User: The target is a MarR-family DNA-binding transcriptional regulator from Nocardiaceae.

Target sequence: MAVRTTTAEALVEEVFLFGRALKNAVTTGDESSPLPQALTGVLAILATEGECRQTDLANRLCVSQSALSRQIADLVDLGYIDRTPDPDDKRASRVCVSAEGQQKLAVIWDRRARRLREMLSEWSETEALAALDSIRKLNTTFNEDAHDAAHLKLIAR

Starting minibinder: MSALPSGISASLFRLFVFLDLLDQLEEQVREEFEAAGGSGESAEALRERVYAEAKRRAEAYMRRLSQ

The predicted pose of the binder on its target:
Amino acid sequence: MAVRTTTAEALVEEVFLFGRALKNAVTTGDESSPLPQALTGVLAILATEGECRQTDLANRLCVSQSALSRQIADLVDLGYIDRTPDPDDKRASRVCVSAEGQQKLAVIWDRRARRLREMLSEWSETEALAALDSIRKLNTTFNEDAHDAAHLKLIAR
Amino acid sequence: MSALPSGISASLFRLFVFLDLLDQLEEQVREEFEAAGGSGESAEALRERVYAEAKRRAEAYMRRLSQ
């Protein structure tokens, strides 16, 4: 029997609700950390990039230099980022994540990973694999319609 | 970023980076749109526009990260 319209609509609604629930579940408990979420984002990106010029980081993120500079200053004050003057431009800085910053990020991410495992701890392997297969099928179905449509809509053809 | 802390899988690492980046970009883009002045749109429409742009930037960054 082909899927009923009401079942198809319920699937889409559940996927939408699931995305928000996942984000909330992953980040719940971060508030026991003194590090605001936006500052965690800056720290995470800099850890990924390695030492770089602050201007280069702002350009890669497509954000204003002044707004990023305020967030970097906060992280320097917390001891999570090391900042030194750029020898070629006294108004620019080179930044990198400090050892304490790396430790802080590791604690946050380890806690998130543990929480995700705990949420699924009562699932059997069979249940998890079945859910994974169903989710992959949904992703494939949605992406077949997309067929680079997101790229084409940016061009407004 | 080949070495992942605490044994976190590459997929979880990418998820955590994306979620944190998205929150950072939402704050930045909101400030940019507010500094450019209002367009007369509702608060809901503004939030949607901010989210769409922040998501676009986060996705572009993640694609570069994947190489």
């Amino acid at each position: 029997m082909a899927v009923r319209t009401t079942t198809a609509e319920a699937l889409v609604e559940e996927v939408f609700l699931f995305g928000r629930a996942l984000k909330n579940a992953v980040t719940t408990g971060d508030e026991s950390s003194p590090l605001p979420q936006a500052l965690t984002g800056v720290l995470a990106i800099l850890a990924t990039e390695g030492e770089c010029r602050q201007t280069d980081l702002a350009n890669r993120l497509c954000v204003s230099q002044s707004a990023l500079s305020r967030q970097i200053a906060d992280l320097v004050d917390l001891g999570y980022i090391d900042r030194t003057p750029d020898p070629d431009d006294k108004r620019a800085s080179r930044v990198c994540v400090s050892a304490e910053g790396q430790q802080k990020l590791a604690v946050i991410w380890d806690r998130r990973a543990r929480r995700l495992r705990e949420m699924l701890s009562e699932w059997s392997e069979t249940e998890a694999l079945a859910a994974l297969d169903s989710i992959r099928k949904l992703n494939t179905t949605f992406n077949e319609d997309a067929h680079d449509a997101a790229h084409l809509k940016l061009i407004a053809r | 970023m080949s070495a992942l802390p605490s044994g976190i899988s590459a997929s979880l690492f990418r998820l955590f980076v994306f979620l944190d980046l998205l929150d950072q970009l939402e704050e930045q883009v909101r400030e940019e749109f507010e500094a450019a002045g209002g367009s007369g749109e509702s608060a809901e429409a503004l939030r949607e526009r901010v989210y769409a742009e922040a998501k676009r930037r986060a996705e572009a960054y993640m694609r570069r990260l994947s190489q």

Advisor: All structures and binding effects here are computed predictions, not measurements.

User: The first design swaps Gln28→Tyr and Arg64→Asp in the binder. Gln28 touches the target's Val63 and Ala67 and hydrogen-bonds to Gln71, while Arg64 bonds to the target's Arg60 backbone. Claim: this variant is a better predicted binder than the start. Agree or disagree?

Advisor: Disagree; it is predicted to bind worse, with no reliable placement on the target. Tyrosine may be too bulky beside Gln71, or aspartate too short to reach that backbone. The start remains the template, the design that further swaps build on.

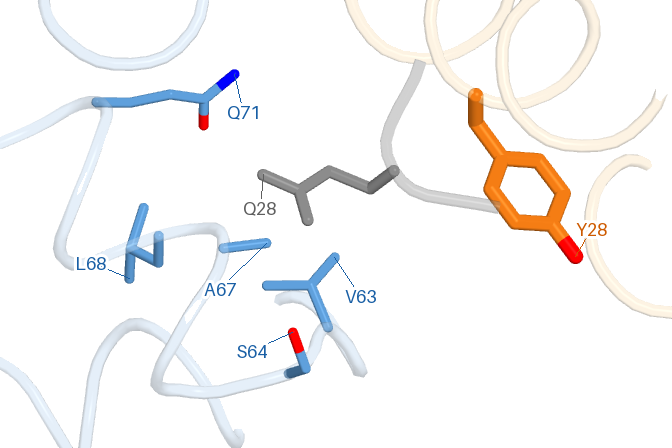
Gln28→Tyr overlaid on the earlier pose near target Val63, Ala67 and Gln71, with the old side chain gray, the new one orange and target residues blue. Only one of the repeated predictions is pictured each time, with dashes for its possible hydrogen bonds; the discussion ignores those that don't recur across predictions.

User: Next come Phe13→Ile and Leu21→Trp in the binder's first helix. Phe13 rests against target Trp109, and Leu21 against Ile45. Does the modelled binder become less sticky?

Advisor: Yes, it is predicted to be less sticky, and its position is uncertain. Tryptophan could crowd Ile45, though either swap may be responsible.

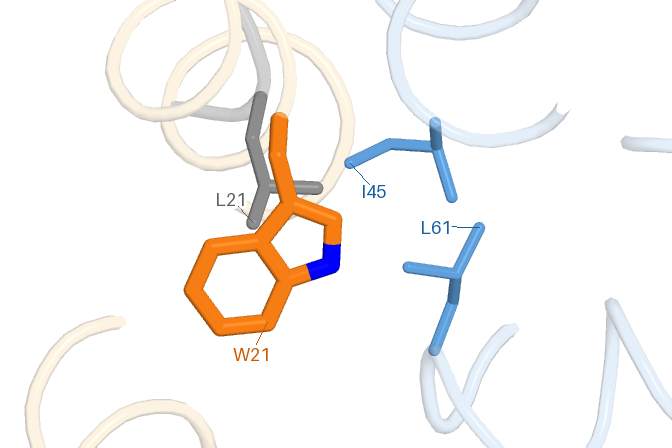
Leu21→Trp overlaid on the earlier pose beside target Ile45 and Leu61.

User: Loop residue Pro5 touches target Trp109, Phe16 nestles among Val26, Trp109, Arg112 and Leu116, and Arg57 in the second helix bonds to the Cys62 backbone. Do Pro5→Asn, Phe16→Gln and Arg57→Trp strengthen predicted binding?

Advisor: No, predicted binding gets weaker, and no clear arrangement emerges. Polar glutamine probably suits that largely greasy pocket poorly, but the three effects can't be separated.

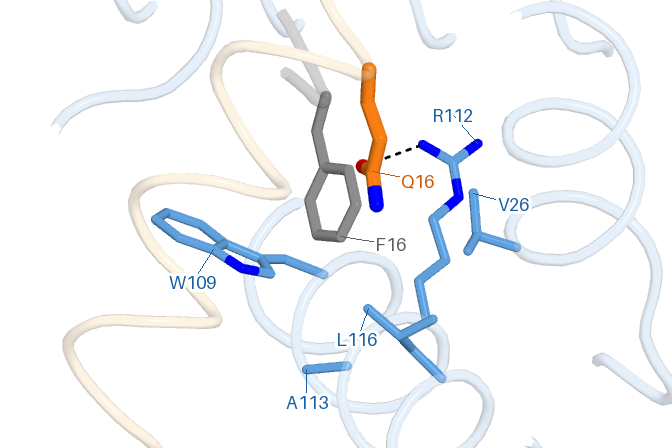
Phe16→Gln among target Val26, Trp109, Arg112 and Leu116.

User: Leu12, in the first helix, only grazes target Ala113 and Leu116. Does Leu12→Asp strengthen or weaken the modelled complex?

Advisor: It weakens the predicted complex and leaves the docking unresolved. Even with so light a contact, a charge beside nonpolar side chains likely pays a price for shedding water.

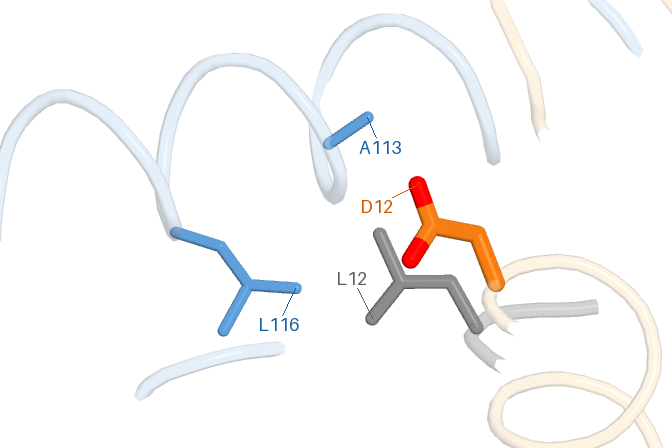
Leu12→Asp near target Ala113 and Leu116.

User: Take Gln28→Asn with Arg64→Tyr, replacing the partners of target Gln71 and the Arg60 backbone. Claim: this is a better predicted binder than the template. Agree or disagree?

Advisor: Agree, it is predicted to bind better and becomes the template. Asn28 gives up Ala67 but keeps Val63 and the Gln71 hydrogen bond. Tyr64 lies against Arg60 and bonds to it, and the binder's Tyr61 now touches Arg60 too. A compact amide may fit well, and tyrosine removes a positive charge beside an arginine, but neither swap can claim the gain alone.

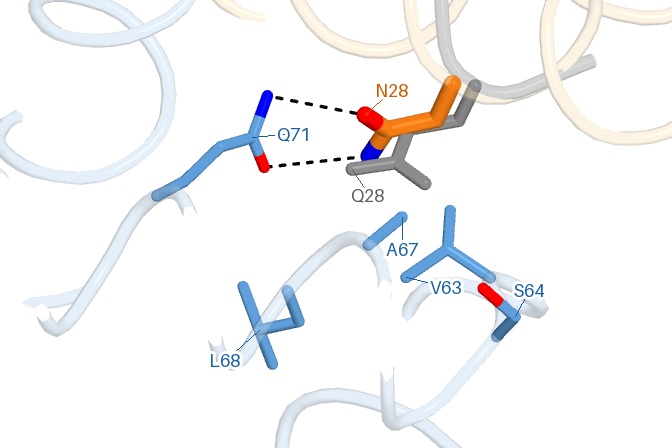
Gln28→Asn near target Val63, Ala67 and Gln71.

User: Arg57 contacts target Cys62 and hydrogen-bonds to its backbone. With Arg57→Leu, is the binder expected to be less sticky?

Advisor: Yes, far less sticky in the prediction, with no dependable binding position. Leucine's side chain cannot donate a hydrogen bond, which suggests that this link to the target's loop matters.

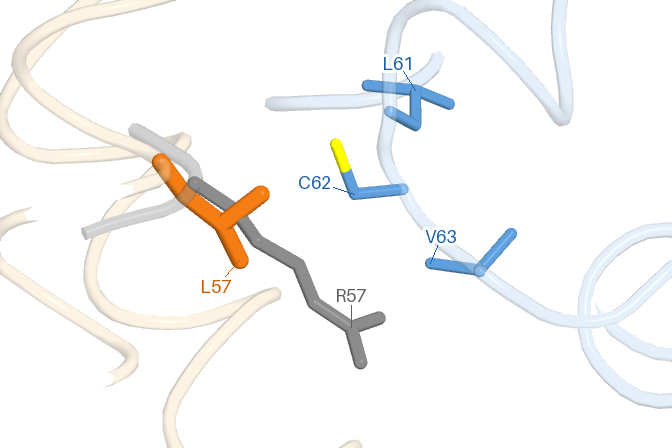
Arg57→Leu beside target Leu61, Cys62 and Val63.

User: Phe16 fills the pocket by target Trp109, Leu21 meets Ile45, and Glu31 forms a salt bridge with Arg70. Do Phe16→His, Leu21→Glu and Glu31→Asp strengthen computed binding?

Advisor: No, computed binding gets much weaker, and the binder can't be placed with confidence. Two hydrophobic contacts turn polar and the acid gets shorter, any of which could contribute.

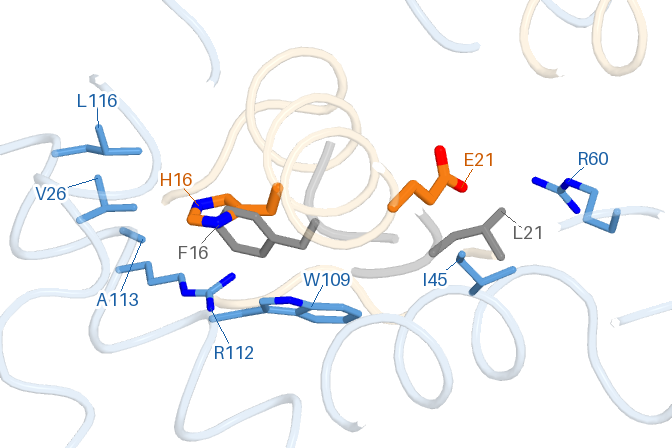
Phe16→His and Leu21→Glu with target Val26, Ile45, Trp109 and Leu116.

User: Does Phe16→Val alone, in that pocket of target Val26, Trp109, Arg112 and Leu116, strengthen or weaken the predicted complex?

Advisor: It greatly weakens the predicted complex, which has no settled geometry. Valine is hydrophobic but small and a poor helix former. Together with the glutamine and histidine designs, this suggests the site needs both bulk and nonpolar character.

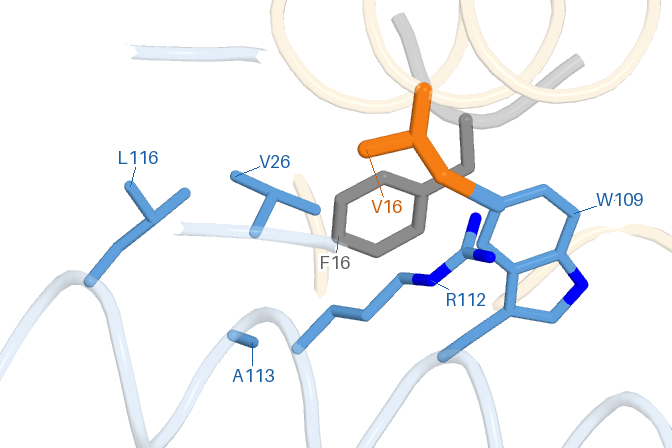
Phe16→Val among target Val26, Trp109, Arg112 and Leu116.

User: Asn28 touches target Val63 and bonds to Gln71. Claim: Asn28→Arg gives a better predicted binder than the template. Agree or disagree?

Advisor: Disagree; it is expected to bind worse, and where it sits is unclear. A long, positive side chain may fit badly where a small neutral amide serves.

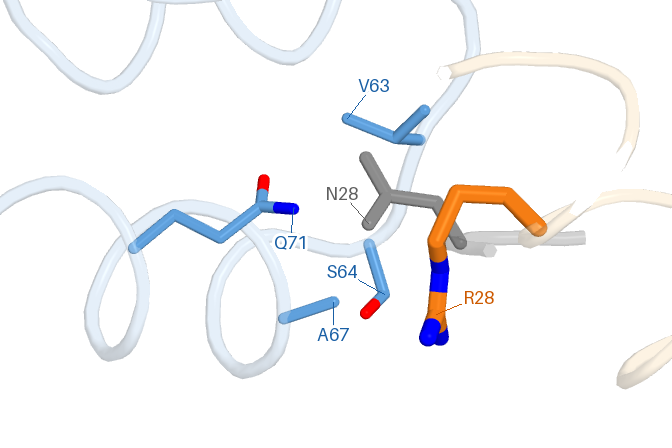
Asn28→Arg near target Val63, Ala67 and Gln71.

User: Asp23, in the first helix, makes a salt bridge with the target's Lys23 and touches Gln37. Does Asp23→Ala make the modelled binder less sticky?

Advisor: No, it is predicted to become stickier, and this is the new template. Ala23 keeps the Gln37 contact without the salt bridge. Elsewhere, binder Leu4 reaches Trp109, Pro5 reaches Asp110, and Gln24 bonds to the Val42 backbone. Alanine favors helices and is easier to bury than aspartate, which may outweigh the lost charge pair.

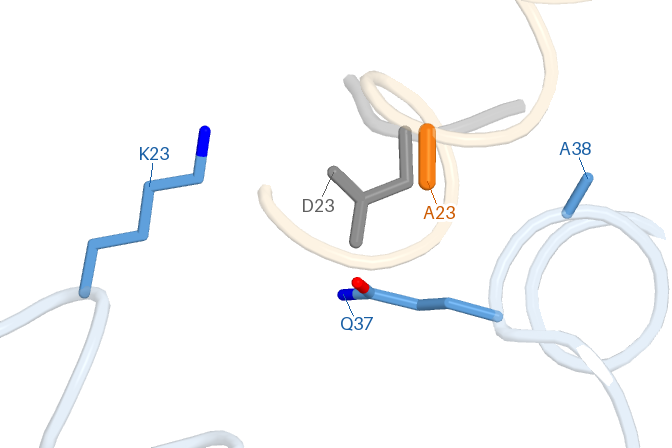
Asp23→Ala beside target Lys23, Gln37 and Ala38.

User: Gln24 lies against target Ala38, Gly41 and Val42 and bonds to the Val42 backbone. Does Gln24→Asn strengthen predicted binding?

Advisor: Yes, it strengthens predicted binding, so the template takes Asn24. It lets go of Gly41 and Val42, stays against Ala38, and hydrogen-bonds to both the Ala38 backbone and Gln71. The shorter amide seems well spaced to bridge the two.

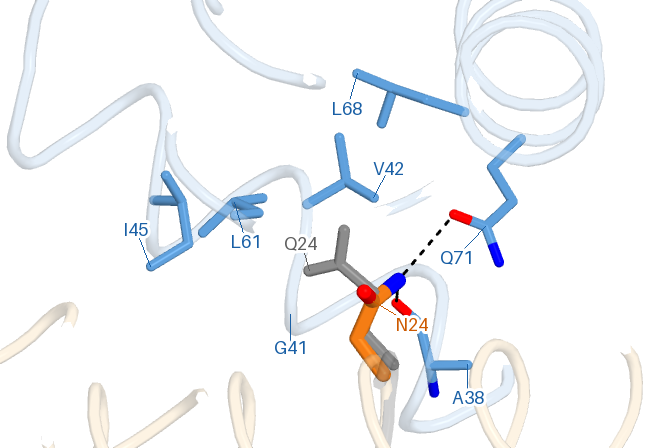
Gln24→Asn among target Ala38, Gly41, Val42 and Gln71.

User: Leu19 contacts target Lys23 and Val26, with a backbone hydrogen bond to Gln37, while Asn28 meets Val63 and Gln71. Do Leu19→Ala and Asn28→Asp strengthen or weaken the computed complex?

Advisor: They weaken it sharply in the prediction, and no trustworthy pose remains. Alanine removes hydrophobic surface, while aspartate adds a charge and lacks the amide's hydrogen-bond donor. Either could be costly.

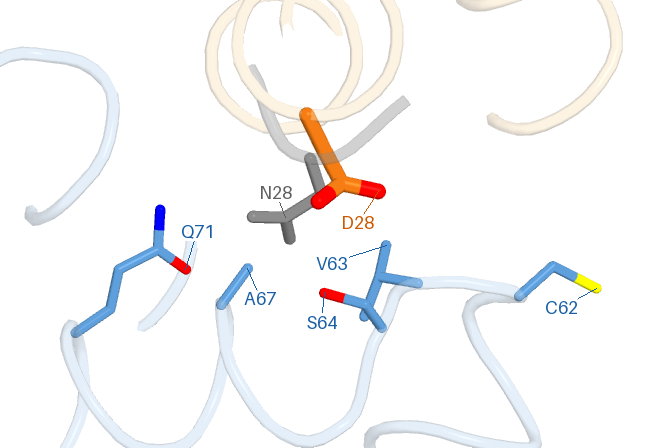
Asn28→Asp near target Val63, Ser64 and Gln71.

User: Now consider Leu4→Pro, Pro5→Val and Leu25→Tyr. In this template Leu4 has no lasting target contact, Pro5 touches Ala106 and Trp109, and Leu25 brushes Leu61 and Val63. Claim: this variant is a better predicted binder. Agree or disagree?

Advisor: Disagree; it is predicted to bind worse. Pro4 reaches Ala47 and Trp109, and Tyr25 leans on Leu61 and Val63 and bonds to the Leu61 backbone. Val5 keeps Ala106 but loses Trp109. That loss may matter, but with so much gained, the contacts don't really explain the drop.

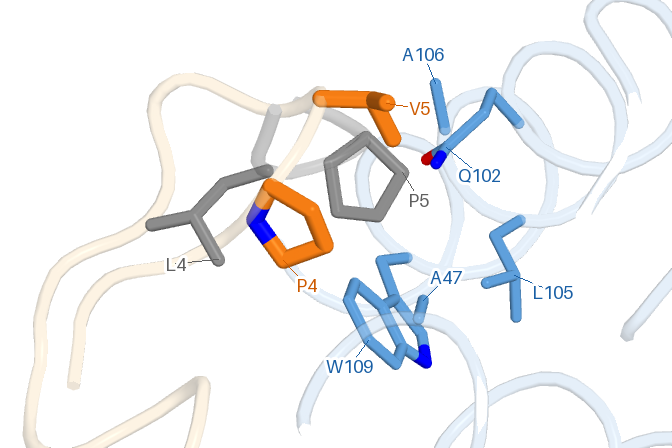
Pro5→Val and Leu4→Pro near target Ala47, Ala106 and Trp109.

User: Asp20 hydrogen-bonds to target Gln37 and Trp109, touches Thr40 and forms a salt bridge with Arg112. Tyr51, in the second helix, just skims Lys23. With Asp20→Tyr and Tyr51→His, does the modelled binder become less sticky?

Advisor: Yes, it is predicted to be much less sticky, without a convincing placement. A bulky neutral ring probably can't sustain aspartate's polar network, though His51 may share the blame.

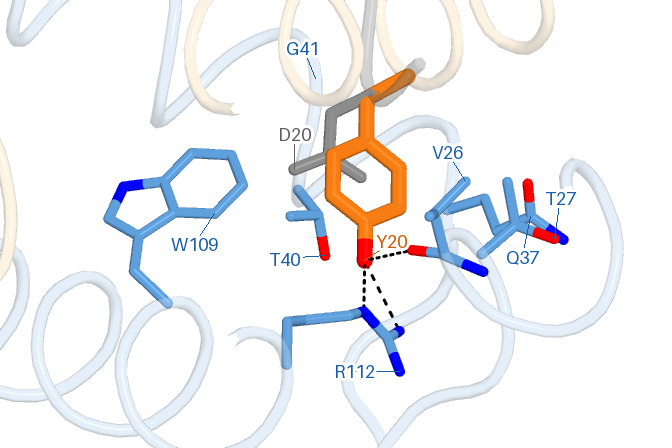
Asp20→Tyr among target Gln37, Thr40, Trp109 and Arg112.

User: Arg63, in the binder's second helix, makes no consistent contact with the target. Does Arg63→Tyr strengthen predicted binding?

Advisor: No, predicted binding stays about the same, and the template keeps arginine. Tyr63 finds no regular partner either, which probably explains the indifference.

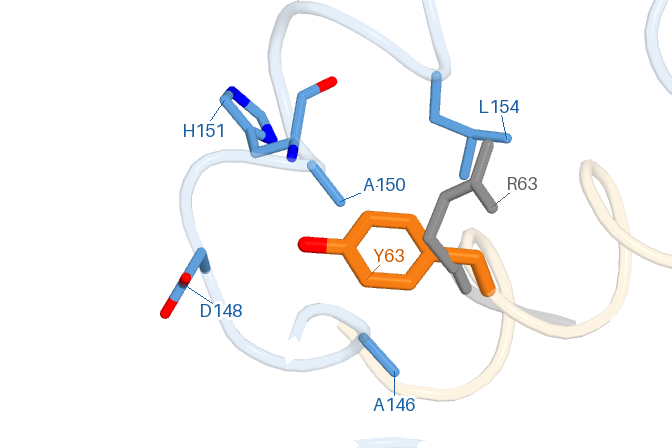
Arg63→Tyr with target Ala146, Asp148, His151 and Leu154.

User: Tyr51 lightly touches target Lys23, while Met62 and Ser66, also in the second helix, have no persistent partners on the target. Do Tyr51→Asp, Met62→Glu and Ser66→Glu strengthen or weaken the modelled complex?

Advisor: They weaken the predicted complex by a wide margin. None of the new residues holds a target contact, so the interface offers little explanation. Three added negative charges might disturb the binder's own fold or its electrostatic match to the target.

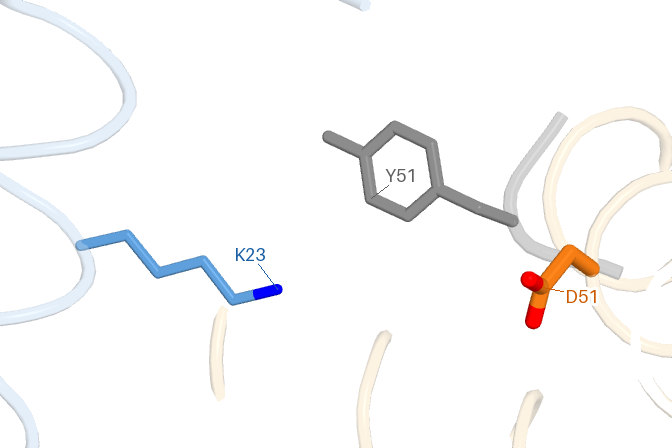
Tyr51→Asp with target Lys23.

User: Arg57 bonds to the target's Cys62 backbone, and Glu59 has no regular target partner. Claim: Arg57→Phe with Glu59→Asn is a better predicted binder than the template. Agree or disagree?

Advisor: Disagree; it is predicted to bind far worse, and its docking is indeterminate. Like leucine, phenylalanine cannot supply that hydrogen bond. This is the likelier cause, although Asn59 isn't tested alone.

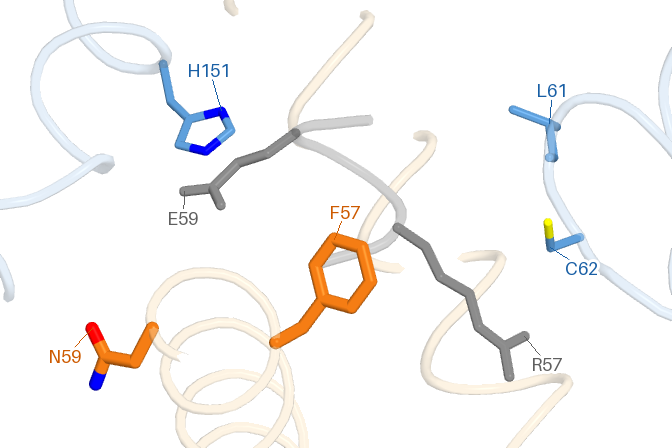
Arg57→Phe and Glu59→Asn overlaid on the earlier pose with target Leu61, Cys62 and His151.

User: Leu4 has no stable target contact, Phe13 touches Thr48 and Trp109, and Val17 touches Trp109. With Leu4→Pro, Phe13→Ser and Val17→Leu, is the binder expected to be less sticky?

Advisor: No, it is predicted to become stickier, and all three swaps enter the template. Pro4 stays unengaged, and Ser13 keeps Trp109 but loses Thr48. Leu17 holds Trp109 and adds Ala44 and Ile45. The longer leucine plausibly fills this hydrophobic patch better, perhaps using room freed at position 13, but the gain belongs to the set.

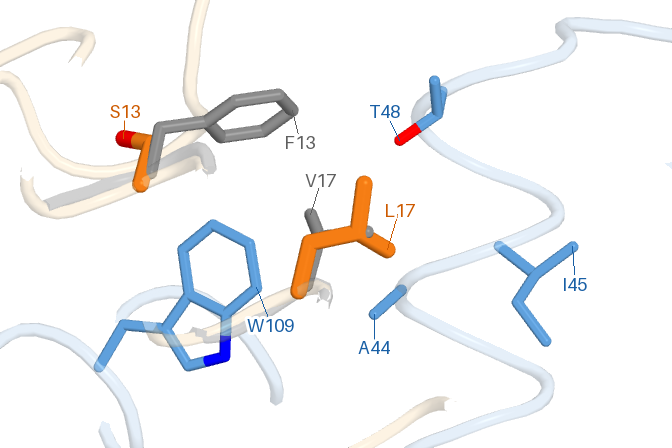
Val17→Leu and Phe13→Ser near target Ala44, Ile45, Thr48 and Trp109.

User: Which design is best overall, and what does this target want?

Advisor: The best is that last template: MSAPPSGISASLSRLFLFLDLLANLEENVREEFEAAGGSGESAEALRERVYAEAKRRAEAYMRYLSQ

It carries Leu4→Pro, Phe13→Ser, Val17→Leu, Asp23→Ala, Gln24→Asn, Gln28→Asn and Arg64→Tyr. It is predicted to bind far better than the start, with a confidently modelled interface.

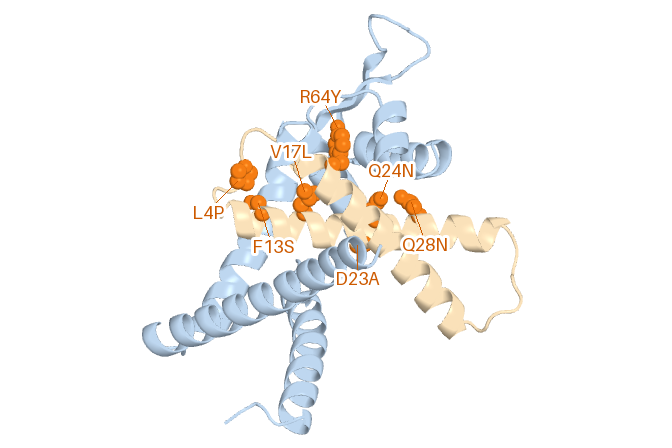
The final complex, with the target pale blue, the binder pale orange and side chains that differ from the start as orange spheres.

The predictions favor a hydrophobic face on the binder's first helix. Phe16 supplies a large nonpolar ring between target Val26, Trp109 and Leu116, and Leu17 spans Ala44, Ile45 and Trp109. Leucines at 12, 19 and 21 flank them, while Pro5 and Ile8 also cover Trp109.

Beside that face, the predictions favor compact polar groups: Asp20 for target Gln37, Trp109 and Arg112, and neutral asparagines at 24 and 28 for Gln71. Alanine does better than aspartate at 23, and the binder's Glu26 and Glu31 pair with target Lys23 and Arg70. On the second helix, Arg57 donates a hydrogen bond to the Cys62 backbone, Tyr61 meets Ile45, Glu49 and Leu61, and Tyr64 lies against Arg60.

Single swaps argue against shrinking Phe16, putting an acid at 12 or arginine at 28, and trading Arg57 for a nonpolar side chain. Combined swaps suggest, less firmly, avoiding polar residues at 16, bulk at 20, tryptophan or glutamate at 21, and several extra acids on the second helix.